# Designing a Nanobody Against Sporulation Protein YqfC

The target is sporulation protein YqfC from Bacillota.

Target sequence: MNREQIKEKMVSAMDLPKDVIQNASVITILGRNELCIENYRGIIEYTDTLIRVQTRAGQIRIQGKRLRIQYYTNDEMKVTGALSSLEFTEGRNPG

Starting nanobody, numbered sequentially along its chain: EVQLVESGGGVVQPGGSLRLSCVASRIISPINAMAWYRQTPGNQRDWLATISSGDQTFYADSVKGRFTVSRDNAKNTVYLQMNSLRPEDTALYYCRDYDSGYWGQGTLVTVSS

Predicted starting complex, target first:
């Protein structure tokens, strides 16, 4: 992605409503082997085949093989493994 | 359907301890994940700890090593043992059942000298 495309994507993202941007979880996936979640609101379940994470807008269900939470802080977590699926489910956390 | 009632809050000095309880009004599946959150005025609820199926536990960095979550499925109760309390732990504490999404009404913890 060149410099002009990066600027265009940043401007497009800045057009989103501020409360959506400020409250949104950001999920970054590198290939099928790494996933990072920012602004999560809790860890629900963690096994080598299933990770469930709470966000403000709902829950995230990560399925795969050899899943590991490499680290988590208050603001972000990093998951590695062979990722199979990512599902957004109900369970808002509006608090 | 499910009502959660938190209790055990109060006023303590810095360095003190409290144990919070969260009692469910109906039987909650023992494999359900349960969590503790806290809230200060004007802020969103912050995740503190989860006890998931099989009693696996997870803690936010701010409370790791000081707080312990546990449960007694025979009593439909989840506990939060809070040690080495600090003034910044002052908040309204809530439990949550992740399966139903229900919250309790909260129990107030005040840490002041």
């Amino acid at each position: 992605m060149n410099r002009e495309q990066i600027k265009e994507k940043m401007v497009s993202a800045m057009d989103l409503p501020k409360d959506v941007i400020q409250n949104a979880s950001v999920i970054t996936i590198l290939g099928r082997n790494e996933l990072c979640i920012e602004n999560y609101r809790g860890i629900i379940e963690y096994t080598d085949t299933l990770i469930r994470v709470q966000t403000r807008a709902g829950q995230i269900r990560i399925q795969g093989k050899r899943l590991r939470i490499q680290y988590y802080t208050n603001d972000e977590m990093k998951v590695t493994g062979a990722l199979s699926s990512l599902e957004f489910t109900e369970g808002r956390n509006p608090g | 359907e499910v009502q959660l009632v938190e209790s055990g809050g109060g006023v303590v000095q810095p360095g003190g301890s409290l144990r919070l309880s969260c009692v469910a009004s109906r039987i909650i599946s023992p494999i359900n994940a349960m969590a503790w959150y806290r809230q200060t005025p004007g802020n969103q609820r912050d995740w503190l700890a989860t006890i998931s199926s099989g009693d696996q536990t997870f803690y936010a960095d701010s409370v790791k090593g000081r707080f312990t979550v546990s449960r007694d499925n025979a009593k439909n109760t989840v506990y939060l043992q809070m040690n080495s309390l600090r003034p910044e732990d002052t908040a309204l504490y809530y439990c949550r059942d992740y399966d139903s999404g229900y919250w309790g009404q909260g129990t107030l913890v005040t840490v002041s000298s």

Every structure and binding outcome here is computed, and none is measured.

## The CDR loops opposite target Ile43 and Ile44

Design 1 changes the binder's alanine 33 to valine, phenylalanine 58 to valine, arginine 96 to threonine and tyrosine 98 to tryptophan. Ala33 (CDR1) rests against target Ile44, and Phe58 (CDR2) against target Ile43 and Tyr46. In CDR3, Arg96 grazes target Gln54, while Tyr98 lies on target Ile44 and Gln54 and hydrogen-bonds through its backbone to target Gln59.

Predicted recognition is far poorer than in the running best, here the starting nanobody. No reliable pose emerges, and no single substitution can be blamed.

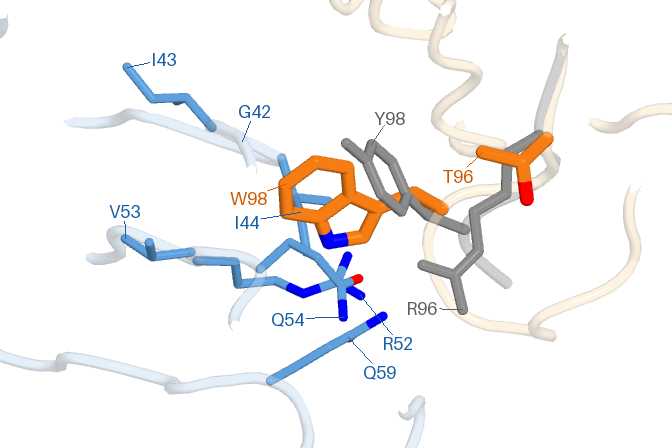
Tyrosine 98 to tryptophan and arginine 96 to threonine, overlaid on the earlier pose near target Ile44, Gln54 and Gln59, with old side chains gray, new ones orange and target residues blue. These views use one predicted model apiece and draw its polar contacts as dashes; only those that persist from model to model count as bonds in the text.

Design 2 changes isoleucine 31 to tyrosine, serine 52 to isoleucine, glutamine 56 to isoleucine and phenylalanine 58 to alanine. Ile31 (CDR1) has no lasting target contact. In CDR2, Ser52 brushes target Ile44 and Glu45, Gln56 brushes target Tyr46, and Phe58 covers target Ile43 and Tyr46. In short, the prediction is much worse. The binder cannot be placed with confidence, perhaps partly because alanine leaves that hydrophobic patch uncovered.

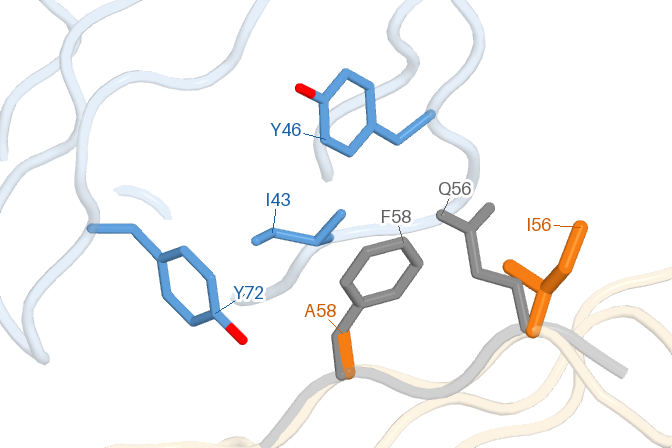
Phenylalanine 58 to alanine and glutamine 56 to isoleucine, overlaid on the earlier pose near target Ile43 and Tyr46.

Design 3 changes serine 52 to arginine, at the edge of target Ile44 and Glu45, and tyrosine 98 to isoleucine, over target Ile44 and Gln54. Once these are introduced, the modelled interaction weakens sharply. Arginine could in principle pair with target Glu45, but no dependable pose supports that idea.

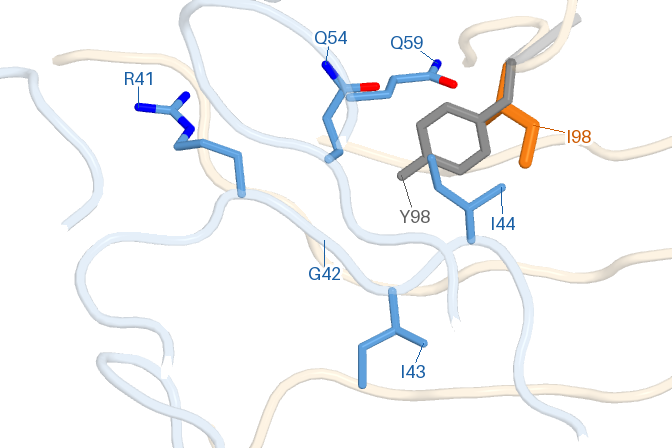
Tyrosine 98 to isoleucine, overlaid on the earlier pose near target Ile44, Gln54 and Gln59.

Design 4 changes isoleucine 31 to tyrosine, alanine 33 to leucine, serine 52 to leucine and glutamine 56 to tryptophan. Ile31 is free of steady contacts, Ala33 meets target Ile44, Ser52 skims target Ile44 and Glu45, and Gln56 skims target Tyr46. Judged against the running best, the set confers greatly diminished predicted binding. The pose is unresolved. Every replacement is larger, so crowding is plausible.

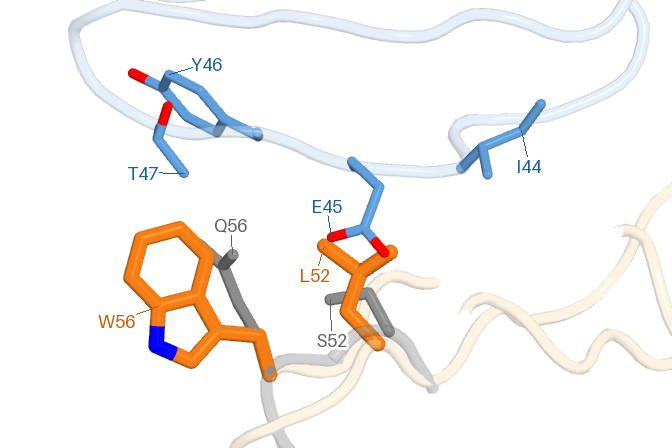
Glutamine 56 to tryptophan and serine 52 to leucine, overlaid on the earlier pose near target Ile44, Glu45 and Tyr46.

Design 5 changes serine 53 to leucine and phenylalanine 58 to arginine. Ser53 (CDR2) just reaches target Glu45, and Phe58 sits on target Ile43 and Tyr46. The computed outcome is strongly negative for binding, with no trustworthy pose. Burying a charge against that nonpolar patch may be costly.

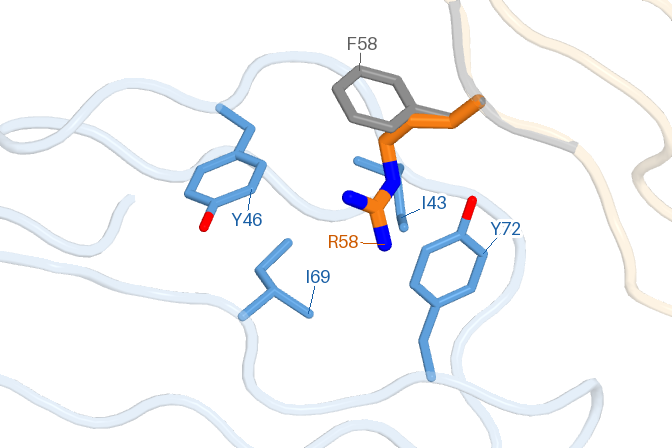
Phenylalanine 58 to arginine, overlaid on the earlier pose near target Ile43, Tyr46 and Tyr72.

Design 6 changes isoleucine 31 to glycine, serine 52 to leucine, serine 53 to glycine and arginine 96 to histidine. Ile31 makes no steady contact, Ser52 grazes target Ile44 and Glu45, Ser53 grazes target Glu45, and Arg96 grazes target Gln54. Introducing these is expected to lower binding greatly. No settled pose appears, and such light contacts do not explain the loss.

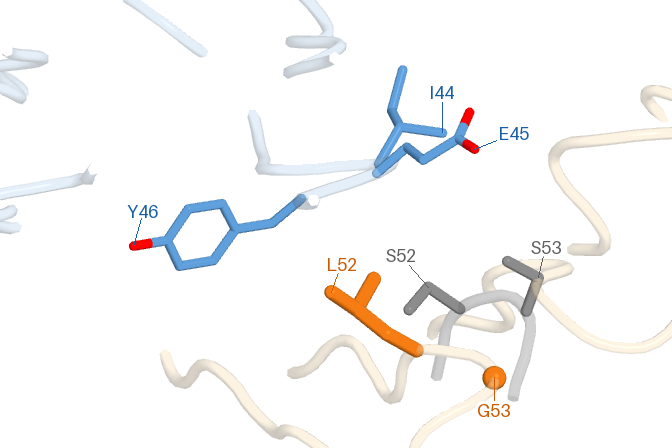
Serine 52 to leucine and serine 53 to glycine, near target Ile44, Glu45 and Tyr46.

Design 7 changes alanine 33 to proline, against target Ile44, and phenylalanine 58 to alanine, against target Ile43 and Tyr46. Predicted recognition falls far below that of the running best, and placement is uncertain. Proline may distort the backbone, while alanine gives up the ring's packing surface.

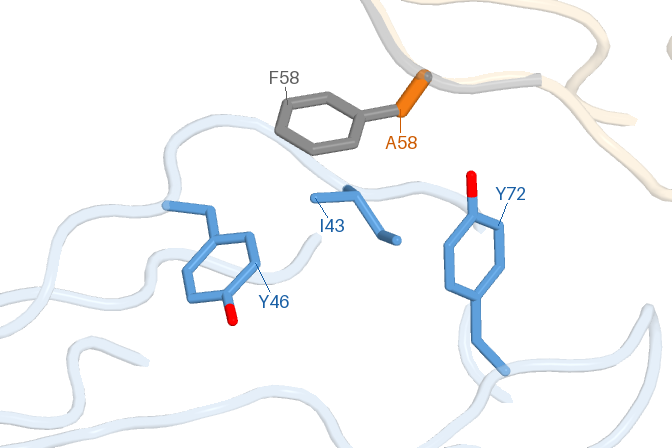
Phenylalanine 58 to alanine, overlaid on the earlier pose near target Ile43, Tyr46 and Tyr72.

Design 8 changes asparagine 32 to aspartate, glycine 54 to proline, phenylalanine 58 to alanine and tyrosine 98 to glutamate. Asn32 (CDR1) and Gly54 (CDR2) lack steady contacts. Phe58 covers target Ile43 and Tyr46, and Tyr98 covers target Ile44 and Gln54.

The computed verdict is much worse. The binder adopts a different pose, in which Asp32 forms a salt bridge with target Arg92, Ala58 meets target Glu45 and Pro54 remains free. Glu98 lies against target Gly42 and hydrogen-bonds to the backbone of target Ile43. These polar contacts apparently cannot replace the original packing.

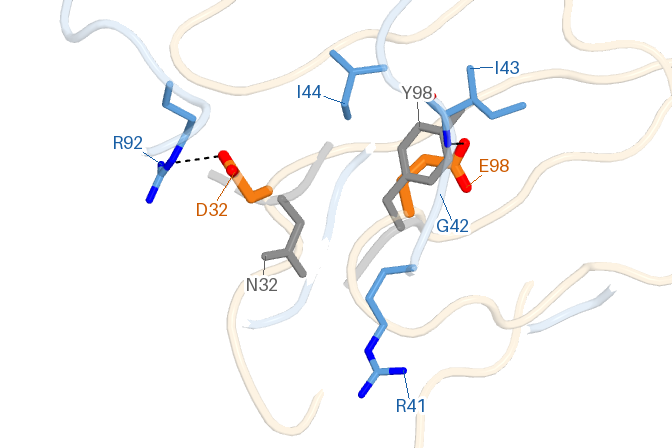
Tyrosine 98 to glutamate and asparagine 32 to aspartate near target Gly42, Ile43 and Arg92, with the old binder overlaid on the new pose.

Design 9 changes isoleucine 31 to valine, serine 53 to threonine, phenylalanine 58 to alanine and tyrosine 98 to asparagine. Ile31 has no steady partner, and Ser53 brushes target Glu45. Phe58 and Tyr98 rest on target Ile43 and Ile44, respectively. With these in place, the predicted interaction weakens severely and yields no reliable pose. Shrinking both aromatic residues probably removes too much nonpolar surface.

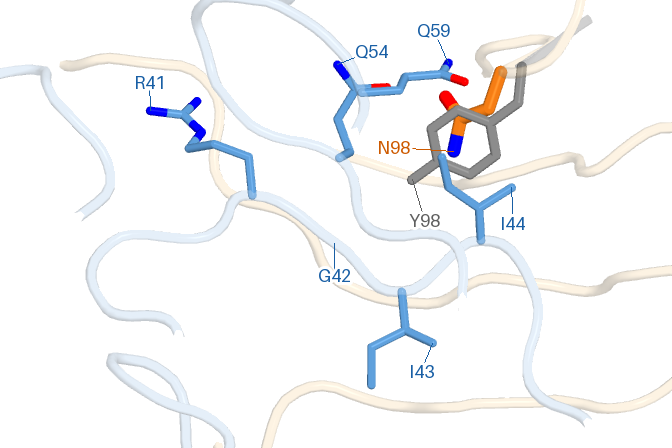
Tyrosine 98 to asparagine, overlaid on the earlier pose near target Ile44, Gln54 and Gln59.

Design 10 changes serine 52 to lysine, beside target Ile44 and Glu45, and phenylalanine 58 to methionine, on target Ile43 and Tyr46. Judged against the running best, the pair confers much diminished modelled binding, and the pose is undetermined. Methionine is still hydrophobic, so either its shape or the long, charged lysine could be at fault.

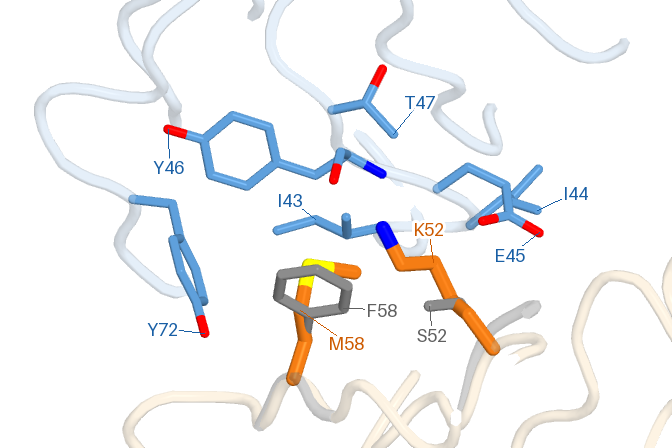
Phenylalanine 58 to methionine and serine 52 to lysine, overlaid on the earlier pose near target Ile43, Glu45 and Tyr46.

Design 11 changes isoleucine 31 to aspartate, glutamine 56 to aspartate, phenylalanine 58 to isoleucine and tyrosine 98 to methionine. Ile31 has no steady partner, Gln56 grazes target Tyr46, Phe58 covers target Ile43 and Tyr46, and Tyr98 covers target Ile44 and Gln54.

The computed outcome is positive for binding, and this becomes the running best with all four substitutions. Ile58 keeps the ring's contacts and adds target Tyr72. Met98 preserves the tyrosine's packing and backbone bond to target Gln59, while neither new aspartate touches the target steadily.

Elsewhere, binder Asp99 gains a salt bridge with target Arg52, binder Lys64 hydrogen-bonds to target Tyr72, and binder Gln44 settles against target Arg41. Binder Thr50 loses its packing on target Ile43. Slimmer hydrophobic side chains may let the surfaces fit together better, though no substitution is tested alone.

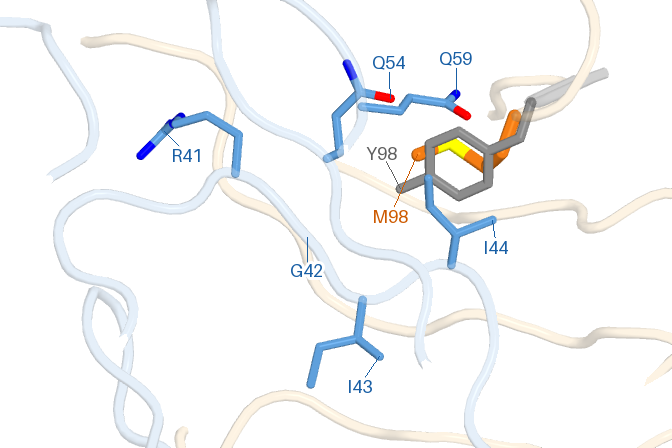
Tyrosine 98 to methionine, near target Ile44, Gln54 and Gln59.

## The end of CDR2 and the CDR3 edge

Design 12 changes serine 53 to phenylalanine, isoleucine 58 to leucine, arginine 96 to leucine and tyrosine 102 to phenylalanine. Ile58 contacts target Ile43, Tyr46 and Tyr72. Ser53, Arg96 and Tyr102 (CDR3) only skim target Glu45, Gln54 and Gly95, respectively. Introducing these is predicted to lower binding steeply. With no credible pose and several changes at once, the result cannot show whether leucine alone would serve at 58.

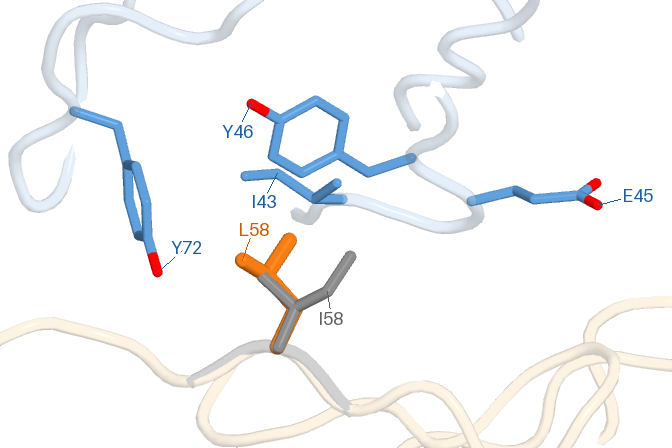
Isoleucine 58 to leucine, overlaid on the earlier pose near target Ile43, Tyr46 and Tyr72.

Design 13 changes alanine 33 to tyrosine, against target Ile44, and tyrosine 102 to proline, at the fringe of target Gly95. Modelled recognition is far poorer than in the running best, with no firm placement. The ring may crowd target Ile44, or proline may disturb the base of CDR3.

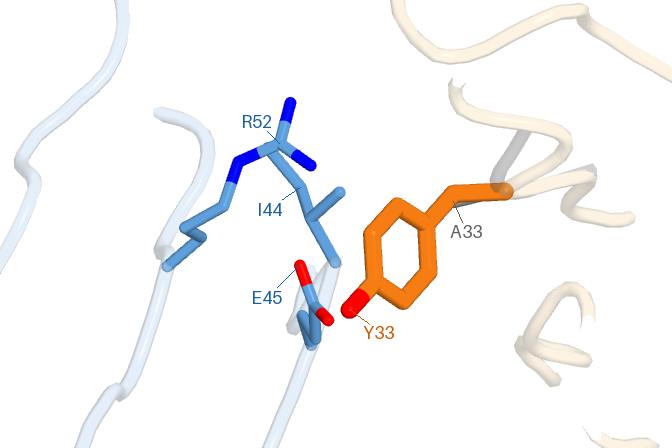
Alanine 33 to tyrosine, overlaid on the earlier pose near target Ile44, Glu45 and Arg52.

Design 14 changes aspartate 31 to glycine and tyrosine 59 to valine. Asp31 has no steady contact, and Tyr59 (CDR2) hydrogen-bonds through its backbone to target Tyr72. In a word, the prediction is better, and both substitutions enter the running best. Val59 retains the bond, which does not require a ring, and Gly31 stays free. Binder Ile58 now also contacts target Glu45, suggesting a small adjustment of CDR2, but the contacts do not reveal which substitution helps.

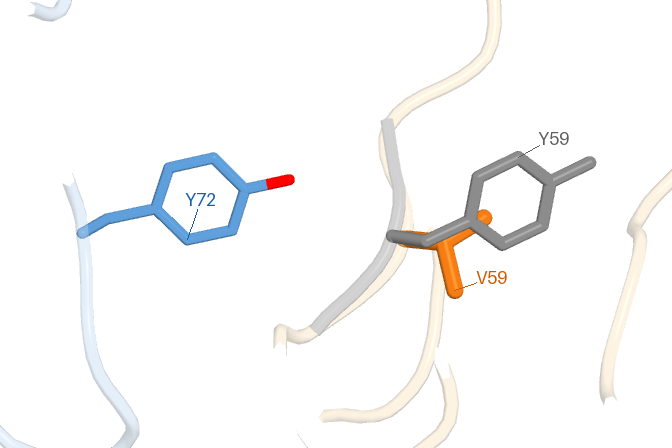
Tyrosine 59 to valine, beside target Tyr72.

Design 15 changes valine 59 to glycine and aspartate 99 to glycine. Val59 makes the backbone bond to target Tyr72, and Asp99 (CDR3) the salt bridge with target Arg52. Once these are introduced, the computed interaction weakens drastically, leaving no dependable pose. Glycine cannot supply the charge at 99, and it may loosen the backbone at either site.

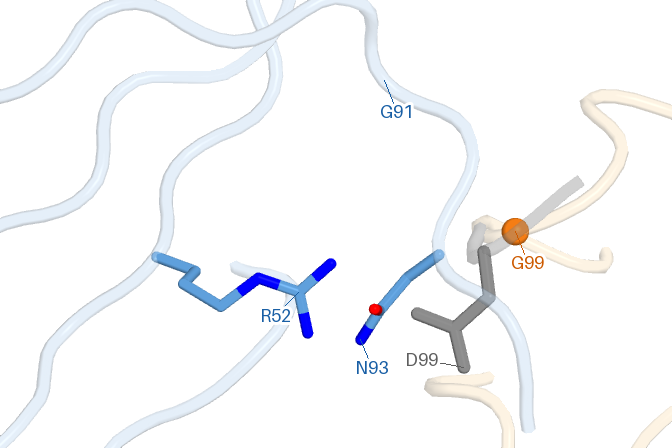
Aspartate 99 to glycine, near target Arg52, Gly91 and Asn93.

## The residues around target Ile44 and Glu45

Design 16 changes threonine 50 to phenylalanine, valine 59 to tyrosine, methionine 98 to phenylalanine and aspartate 99 to glutamine. Thr50 (CDR2) hydrogen-bonds to the backbone of target Ile43 and, like Met98, rests on target Ile44. Val59 bonds to target Tyr72, and Asp99 pairs with target Arg52.

Judged against the running best, the set confers greatly diminished predicted binding, and no pose is secure. Losing the hydroxyl at 50 and the charge at 99 could both matter, as could added bulk around target Ile44.

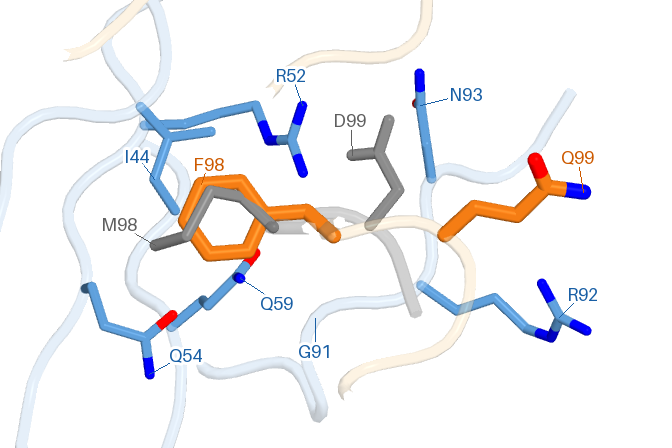
Methionine 98 to phenylalanine and aspartate 99 to glutamine, overlaid on the earlier pose near target Ile44, Arg52 and Gln54.

Design 17 changes alanine 33 to tyrosine and isoleucine 58 to tryptophan. Ala33 now only brushes target Ile44, while Ile58 lies on target Ile43 and Glu45. The computed outcome is negative for binding. In an altered pose, Tyr33 rests on target Ile44 and hydrogen-bonds to target Gln59, while Trp58 meets target Ile44 and Glu45 but leaves target Ile43. The large rings seem to find room only by displacing the binder.

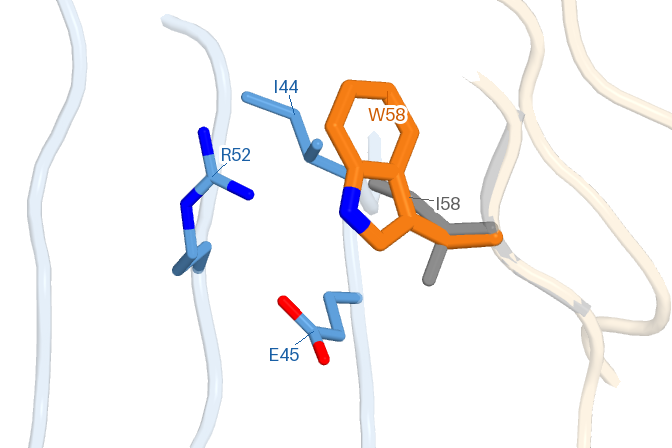
Isoleucine 58 to tryptophan near target Ile44 and Glu45, with the old binder overlaid on the new pose.

Design 18 changes glycine 31 to aspartate and serine 52 to isoleucine. Gly31 has no steady partner, whereas Ser52 now sits against target Glu45. Introducing the pair is expected to lower binding sharply, and no reliable pose results. Because design 11 accommodates Asp31, suspicion falls on isoleucine, a branched nonpolar group beside the target's carboxylate.

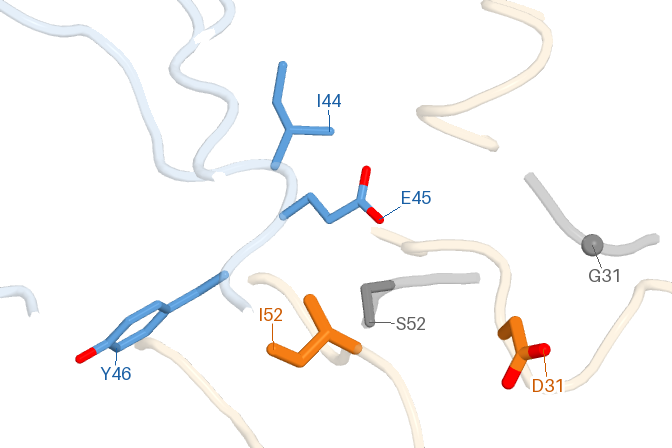
Serine 52 to isoleucine and glycine 31 to aspartate, with target Ile44, Glu45 and Tyr46.

Design 19 changes threonine 50 to leucine and serine 52 to alanine. Thr50 bonds to the backbone of target Ile43 and touches target Ile44, and Ser52 adjoins target Glu45. Predicted recognition is far poorer than in the running best, with the pose unresolved. Both substitutions remove a hydroxyl, so polarity may matter here as well as size.

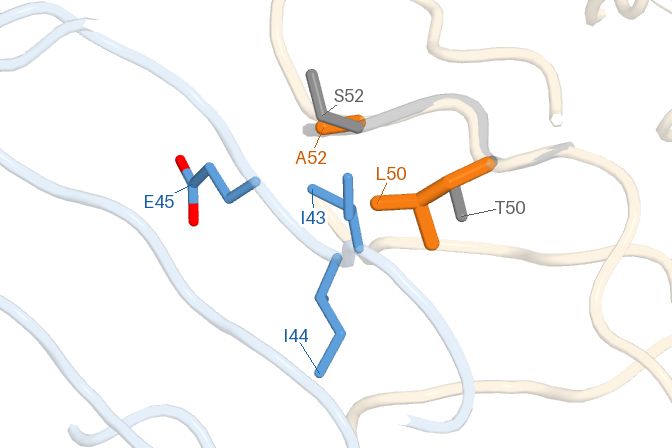
Threonine 50 to leucine and serine 52 to alanine, overlaid on the earlier pose near target Ile43, Ile44 and Glu45.

## The interface as a whole

Design 14 is the best overall, with a confidently modelled interface and better predicted binding than the start. It carries isoleucine 31 to glycine, glutamine 56 to aspartate, phenylalanine 58 to isoleucine, tyrosine 59 to valine and tyrosine 98 to methionine.

Final sequence: EVQLVESGGGVVQPGGSLRLSCVASRIISPGNAMAWYRQTPGNQRDWLATISSGDDTIVADSVKGRFTVSRDNAKNTVYLQMNSLRPEDTALYYCRDMDSGYWGQGTLVTVSS

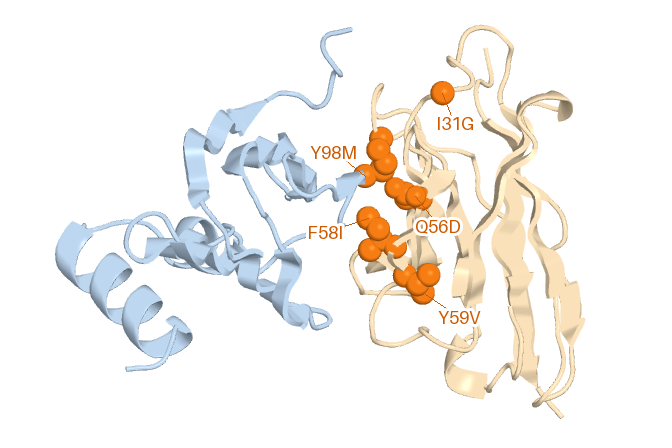
The final complex, with the target pale blue, the binder pale orange and side chains that differ from the start as orange spheres.

The predictions favor hydrophobic side chains of moderate size over the target's central isoleucines: binder Ile58 on target Ile43 and Glu45, and binder Met98 on target Ile44 and Gln54. They also favor small hydroxyl-bearing residues at binder positions 50 and 52, and aspartate at 99 opposite target Arg52. Backbone hydrogen bonds join binder position 59 to target Tyr72 and binder position 98 to target Gln59.

The nanobody's unaltered framework carries much of the remaining interface. Its Trp47 spreads across target Tyr40 through Ile43 and target Tyr72. Its Tyr37 hydrogen-bonds to the backbone of target Arg41, its Gln44 to target Arg41 and Arg56, and its Lys64 to target Tyr72.

The predictions disfavor enlarging binder Ala33, replacing Thr50 or Ser52, putting alanine, arginine or tryptophan at 58, making 98 a short or charged polar residue, and removing the charge at 99. Each of these is seen only alongside other substitutions, so each remains an inference.